Student: The target is a Flavobacteriales lysozyme: MTISEYGLMFIRKWEGFRAKPYIDSSGMATIGYGFTFYPNGTKVTMQDKPISQREGIRIFKIIVKNYEKAVNKLIKVPISQNQFDALVSLCYNIGVGNFQKSALVSLVNKNPNSPEIANEFQKFVFANGKKLQGLVNRRADEARLYFEKTKKKVPMLIIATLVGLAGYFIYKRNKERRTK

The starting antibody Fv is: VH: DVQLQESGPSLVKPSQTLSLTCSVTGDSPRIVALSWIRKFPGNRLEYMGYVLLSGSTTYNPSLKSRISITRDTSKNQYYLDLNSVTTEDTATYYCANFLFAYWGQGTLVTVSA VL: DIVLTQSPATLSVTPGNSVSLSCRASQSVSFDLHWYQQKSHESPRLLIKYIKYRDSGIPSRFRGRGRGTRFRLSINSVETEDFGMYFCQQSLSNPWTFGGGTKLEIK

Predicted structure:
Amino acid sequence: MTISEYGLMFIRKWEGFRAKPYIDSSGMATIGYGFTFYPNGTKVTMQDKPISQREGIRIFKIIVKNYEKAVNKLIKVPISQNQFDALVSLCYNIGVGNFQKSALVSLVNKNPNSPEIANEFQKFVFANGKKLQGLVNRRADEARLYFEKTKKKVPMLIIATLVGLAGYFIYKRNKERRTK
Amino acid sequence: DVQLQESGPSLVKPSQTLSLTCSVTGDSPRIVALSWIRKFPGNRLEYMGYVLLSGSTTYNPSLKSRISITRDTSKNQYYLDLNSVTTEDTATYYCANFLFAYWGQGTLVTVSA
Amino acid sequence: DIVLTQSPATLSVTPGNSVSLSCRASQSVSFDLHWYQQKSHESPRLLIKYIKYRDSGIPSRFRGRGRGTRFRLSINSVETEDFGMYFCQQSLSNPWTFGGGTKLEIK
Repeated sequence: MTISEYGLMFIRKWEGFRAKPYIDSSGMATIGYGFTFYPNGTKVTMQDKPISQREGIRIFKIIVKNYEKAVNKLIKVPISQNQFDALVSLCYNIGVGNFQKSALVSLVNKNPNSPEIANEFQKFVFANGKKLQGLVNRRADEARLYFEKTKKKVPMLIIATLVGLAGYFIYKRNKERRTK
Repeated sequence: DVQLQESGPSLVKPSQTLSLTCSVTGDSPRIVALSWIRKFPGNRLEYMGYVLLSGSTTYNPSLKSRISITRDTSKNQYYLDLNSVTTEDTATYYCANFLFAYWGQGTLVTVSA
Repeated sequence: DIVLTQSPATLSVTPGNSVSLSCRASQSVSFDLHWYQQKSHESPRLLIKYIKYRDSGIPSRFRGRGRGTRFRLSINSVETEDFGMYFCQQSLSNPWTFGGGTKLEIK
């Protein structure tokens, strides 16, 4: 799967754009939409010239592919475009390592429609030991995107695969959690 | 699909507390946050605040001294309390999700002596 | 607070014609500008999220555009079901705020 144009906008909105280099919270020289390196592998330095927003978008479209690859590799079940875009956004923000180790990835692989997934997004709200309102809001918006319906119908093959995987997942737990 | 329904009194006296309930049924995971919005006579909409799944709240500063938004996760219910109401609090009250894609039907609350 | 100013307050149109509604923000709202429709005796309906992205089931005749502080909602070939109130809303800064609305009515 590849991220949609909506997903690209969504990540850019939450990352924000910085034309000039700055030092991030980890001490890394950073530019654009959170880049610490350029597509050619060169590290960002504080002496780098400002970039335009158009150039920032071009670089972003290249760099985000690494996070698409990570989500495609780690998610073993069919998921919707909105679910993919939300997971790429999270992975972009927290890093592949933290994404890979997360209970969120395990839960999505058991049941991509589990109601508990919304709570798992909300675990990633700390920076330097402090809960940040900006991260709380981003995680809520990512969870909203994850559960947002699309116009596209789920392909019959994906439906059959989800039904075929039901025996390996404890889907009854999720159904028993419905409000009645 | 997901459904939101407001309930509570339609008439409240000045100085009392207005208390409303939002009940969520159906596909509740789509409600990742619960917001309260009100519409005054004359078509002015005012965002009041929200509560997240974590229990974290954010309130409109103009209401901060008077408003409380709470939740009961076991009942899938969310509550609005607005203290010390005046006739200026007469409005139609809605609950909605985070980006306001799902709205309740609205309930008119009149504040009158 | 970020103030959203909508114009015109009322817009009269013959069905089949096209219209454009304006929303101006007192400061930049980035991508965080949304459009809602409210018909008489109904709850608001989300039309457009994040400037230009139609919500599910919204007809393609509704189009959003803009950037920074200036935004527009276009309705191509207005249909009789389109009459009602239209609101813009920002979600960048607390408190989230709505515009004063534009009433779309039959000419």

Where do they meet?

Tutor: Mostly on target helices, where Y6, M9, A143 and F147 offer nonpolar surface among charged K13, D141 and R144, with E148 and K149 in an adjoining loop. All structures and binding changes here are computed predictions, not observations. Numbering is sequential along each chain; binder residues carry VH or VL, and unlabelled ones are the target's.

Student: Do VH T58Q, VL K49Y and VL Y50D make the binder less effective?

Tutor: Yes, far less, by prediction. In the parent, the best design so far, VL K49 forms a salt bridge with E148, VL Y50 lies against Y6, M9 and K13 and hydrogen-bonds to D141, and VH T58 grazes Q133. The mutant cannot be placed reliably, so repulsion between VL D50 and D141 is only a guess.

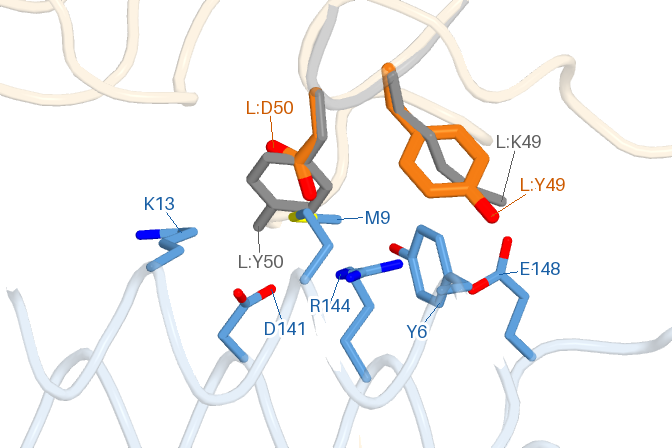
VL Y50D and VL K49Y, overlaid on the parent's pose near Y6, D141 and E148, with old side chains gray, new ones orange and target residues blue. Only one of the repeated predictions is pictured each time, with dashes for its possible hydrogen bonds; only those that persist from model to model count as bonds in the text.

Student: Can the mutant with VL S56Y and VL L92R out-bind the parent?

Tutor: Yes, it is predicted to, and it becomes the parent. VL S56 only brushes K151, whereas tyrosine rests against K149, plausibly covering the lysine's hydrocarbon stem. VL 92 makes no lasting contact either way, though neither replacement is tested alone.

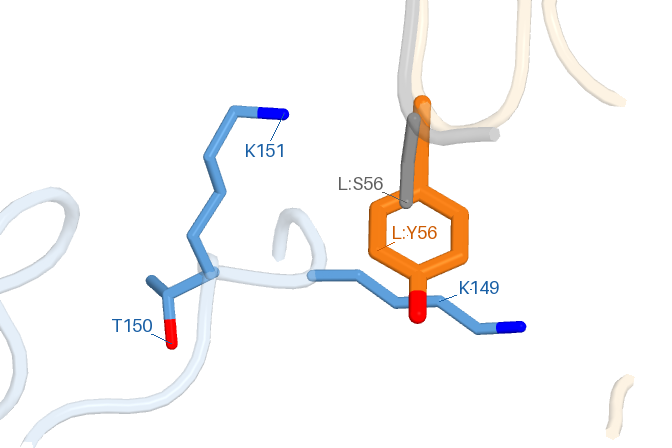
VL S56Y beside K149, T150 and K151.

Student: Say what VH V32I, VH Y50F and VL D55G do to the interaction.

Tutor: They loosen it in the model. VH 32 trades A118 for A140, and VH 50 loses its hydrogen bonds to Q133 and N137. That loss may outweigh any relief from removing the charge of VL D55 near E148.

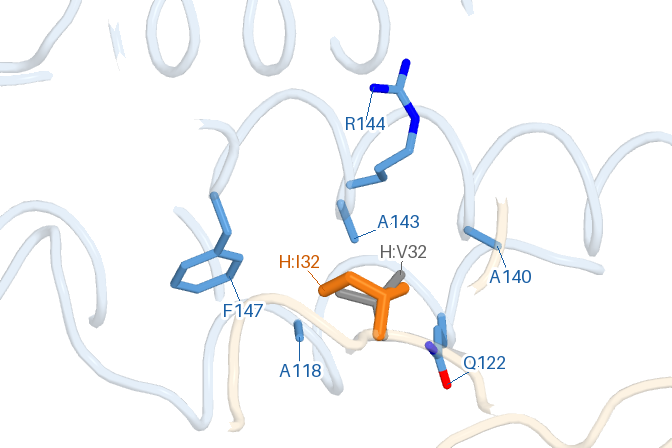
VH V32I among A118, A140, A143, R144 and F147.

Student: Does VL Y50F make the binder less effective?

Tutor: No, it is predicted to be more effective, and is carried forward. The ring loses its hydrogen bond to D141, keeps Y6, M9 and K13, and adds R144. Perhaps that bond does not repay the cost of stripping water from the hydroxyl.

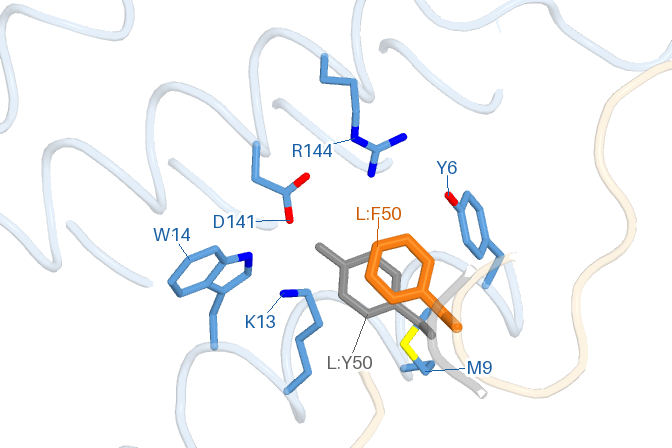
VL Y50F with Y6, M9, K13, D141 and R144.

Student: Can the VL Y53F mutant out-bind this parent?

Tutor: No, the prediction is a tie, so the parent stays. Both rings sit against Y6 and M9, and phenylalanine also meets E5. This hydroxyl seems dispensable.

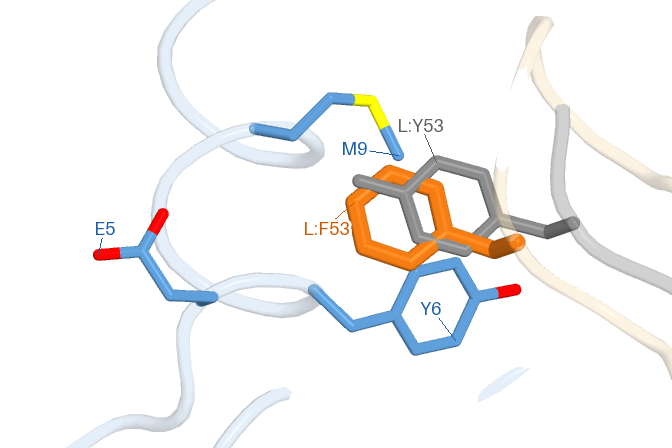
VL Y53F beside E5, Y6 and M9.

Student: What do VH P29A, VL F50I and VL Y53F do to the interaction?

Tutor: They are expected to loosen it. VH A29 still touches P115 and F147, while VL I50 gains F10 but loses M9 and R144. Since VL Y53F is neutral alone, the likely cost is losing the flat ring at VL 50, proline's rigidity, or both.

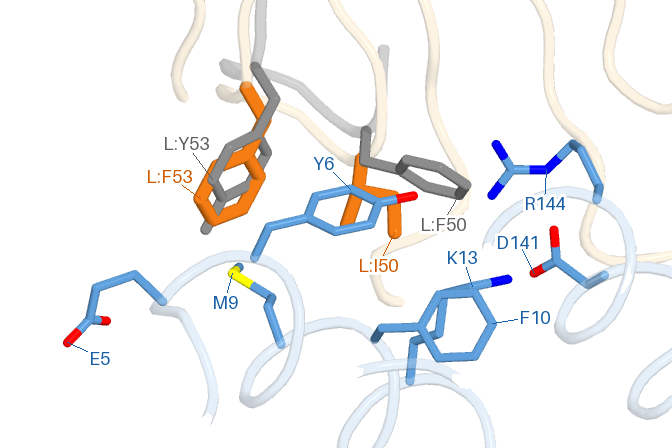
VL F50I and VL Y53F near E5, Y6, M9, F10 and R144.

Student: Do VH R30W, VH V32L and VL K49R weaken binding?

Tutor: Yes, greatly, in the prediction. VH 30 loses its hydrogen bond to the F147 backbone, VH 32 leaves A118, R144 and F147, and VL 49 abandons E148 to sit beside the like-charged R144. The whole binder shifts, so blame is hard to assign.

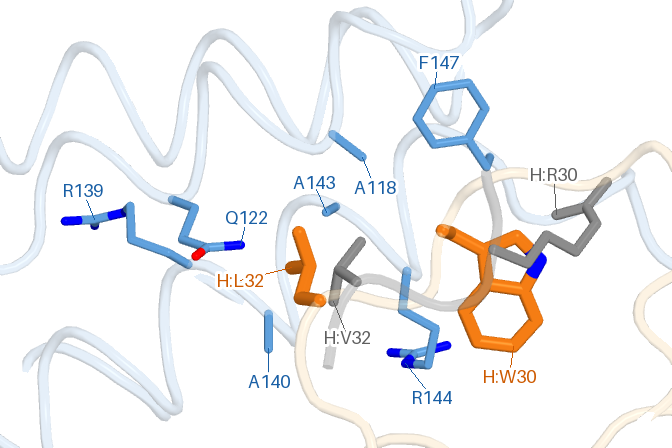
VH V32L and VH R30W near Q122, A143, R144 and F147, with the parent overlaid on the new pose.

Student: Can the mutant with VH L99V, VL F31Y and VL K49Y out-bind the parent?

Tutor: No, its computed binding falls far short. In the parent, VH L99 meets R144, VL F31 covers M9, R12 and K13, and VL K49 pairs with E148. No trustworthy arrangement emerges for the mutant. Both mutants containing VL K49Y fare badly, which implicates it without isolating it.

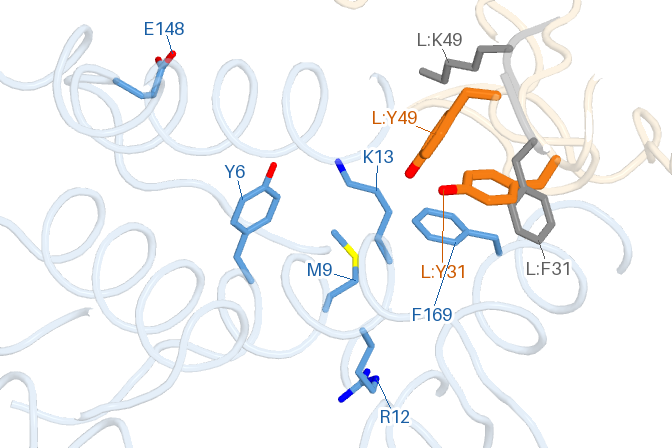
VL K49Y and VL F31Y with Y6, M9, R12, K13 and E148.

Student: Say what VH L53A and VL F50Y do to the interaction.

Tutor: They loosen the modelled interaction. VH 53 makes only glancing contact before and after. VL Y50 regains the D141 hydrogen bond but loses Y6 and R144, consistent with the earlier preference for phenylalanine.

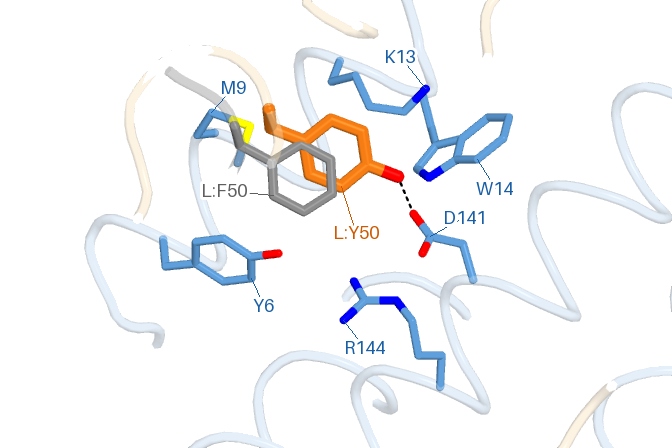
VL F50Y among Y6, M9, K13, D141 and R144.

Student: Does VL K49R alone make the binder less effective?

Tutor: Yes, less effective, as computed. Arginine keeps the E148 salt bridge but leaves Y6 and presses against R144, which VL F50 no longer touches. The larger cation probably brings its charge too close to R144.

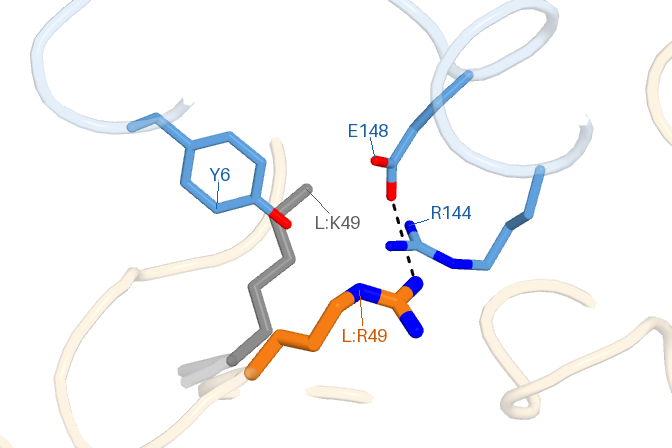
VL K49R with Y6, R144 and E148.

Student: Can the mutant with VH F100G, VL K52R and VL Y53F out-bind the parent?

Tutor: Yes, the model says it can, and all three carry forward. VL K52 has no steady partner, but arginine reaches E5 to form a salt bridge. VL F53 also touches E5, while VH 100 makes no lasting contact in either form. The bridge is a plausible cause, though it is not isolated.

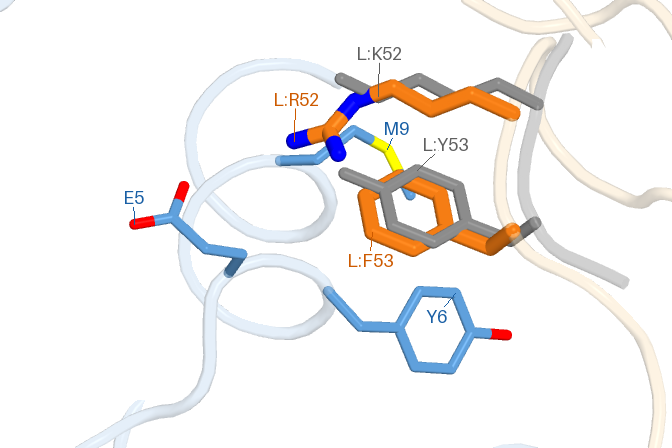
VL Y53F and VL K52R beside E5, Y6 and M9.

Student: What do VH F98L and VL Y56F do to the interaction?

Tutor: Nothing notable; predicted binding holds and the parent stays. VL F56 keeps the tyrosine's contacts with K149, T150 and K151, suggesting the ring suffices. VH 98 loses D141 and R144, and the contacts do not explain why that is tolerated.

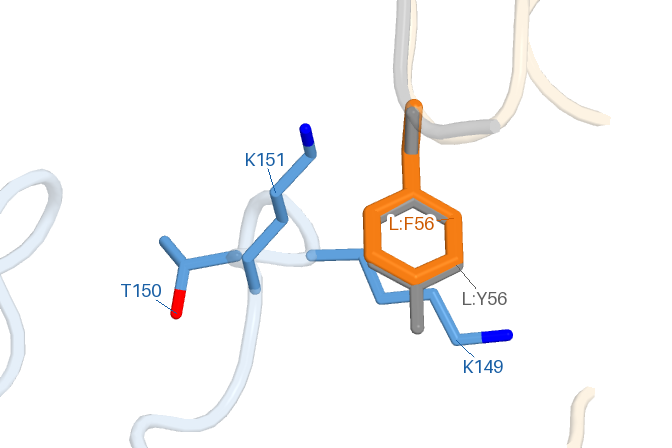
VL Y56F alongside K149, T150 and K151.

Student: Do VL F50Y, VL R52S and VL Y56S weaken binding?

Tutor: Yes, they are predicted to. VL 50 swaps R144 contact for the D141 hydrogen bond, VL 52 loses the E5 bridge, and VL S56 merely skims the loop that tyrosine covers. Each could contribute.

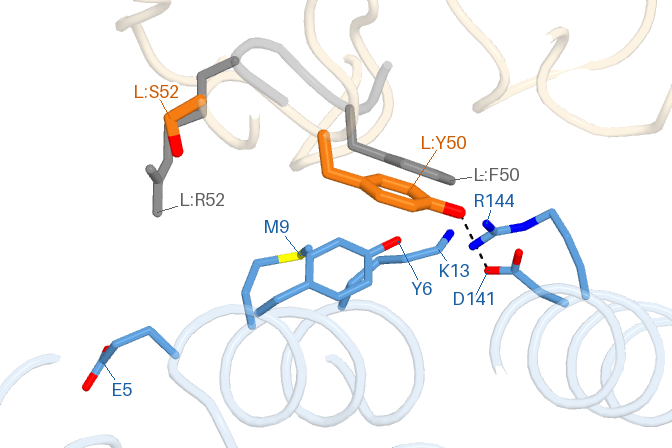
VL F50Y and VL R52S near E5, Y6, D141 and R144.

Student: Can the mutant with VH S56Y, VL F53P and VL Y56V out-bind the parent?

Tutor: No, it is expected to fall far short. The parent's VH S56 hydrogen-bonds to Q133, VL F53 covers E5, Y6 and M9, and VL Y56 lines K149 to K151. Losing two rings, or bending the backbone with proline, might hurt, but the mutant's placement is too uncertain to tell.

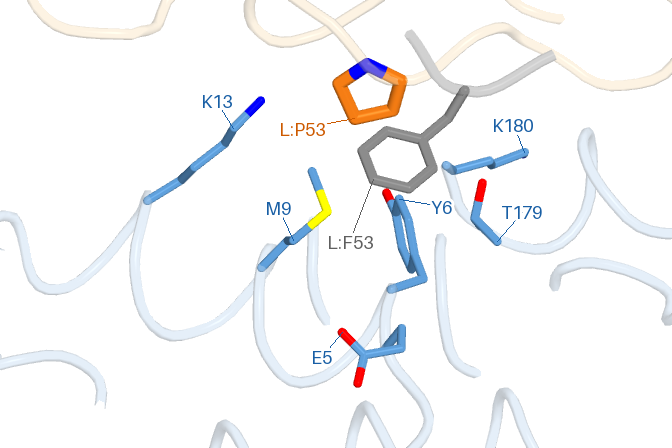
VL F53P with E5, Y6, M9 and K13.

Student: Which design is best overall?

Tutor: The one carrying VH F100G and VL Y50F, K52R, Y53F, S56Y and L92R. Its interface is confidently modelled, and it is predicted to bind far better than the start: VH: DVQLQESGPSLVKPSQTLSLTCSVTGDSPRIVALSWIRKFPGNRLEYMGYVLLSGSTTYNPSLKSRISITRDTSKNQYYLDLNSVTTEDTATYYCANFLGAYWGQGTLVTVSA VL: DIVLTQSPATLSVTPGNSVSLSCRASQSVSFDLHWYQQKSHESPRLLIKFIRFRDYGIPSRFRGRGRGTRFRLSINSVETEDFGMYFCQQSRSNPWTFGGGTKLEIK

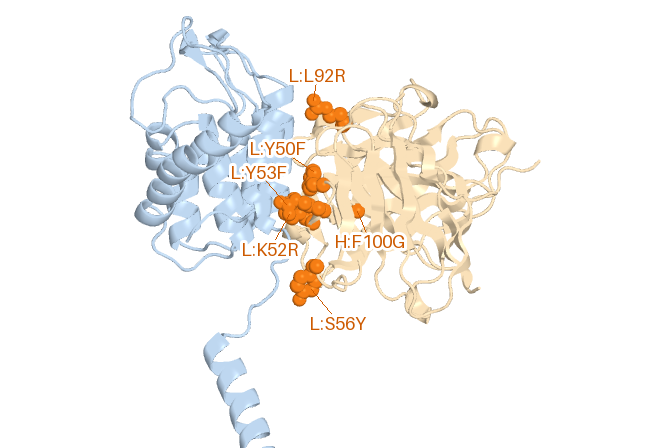
The final complex, with the target pale blue, the binder pale orange and side chains that differ from the start as orange spheres.

Student: What does this target want from a binder?

Tutor: The predictions favor aromatic rings over Y6, M9 and K13: phenylalanine at VL 50, phenylalanine or tyrosine at VL 53, and the retained VL F31. Either ring suits VL 56, against the K149 loop. Around these, they favor complementary charges, with VL K49 facing E148, VL R52 facing E5 and the unvaried VL D32 facing K13. VH P29, R30, V32 and L99 cover the patch around R144 and F147, though their replacements come only in combinations.

They disfavor a hydroxyl at VL 50 and arginine at VL 49. Less certainly, they warn against tyrosine at VL 49, losing the rings at VL 50, 53 or 56, and enlarging VH V32.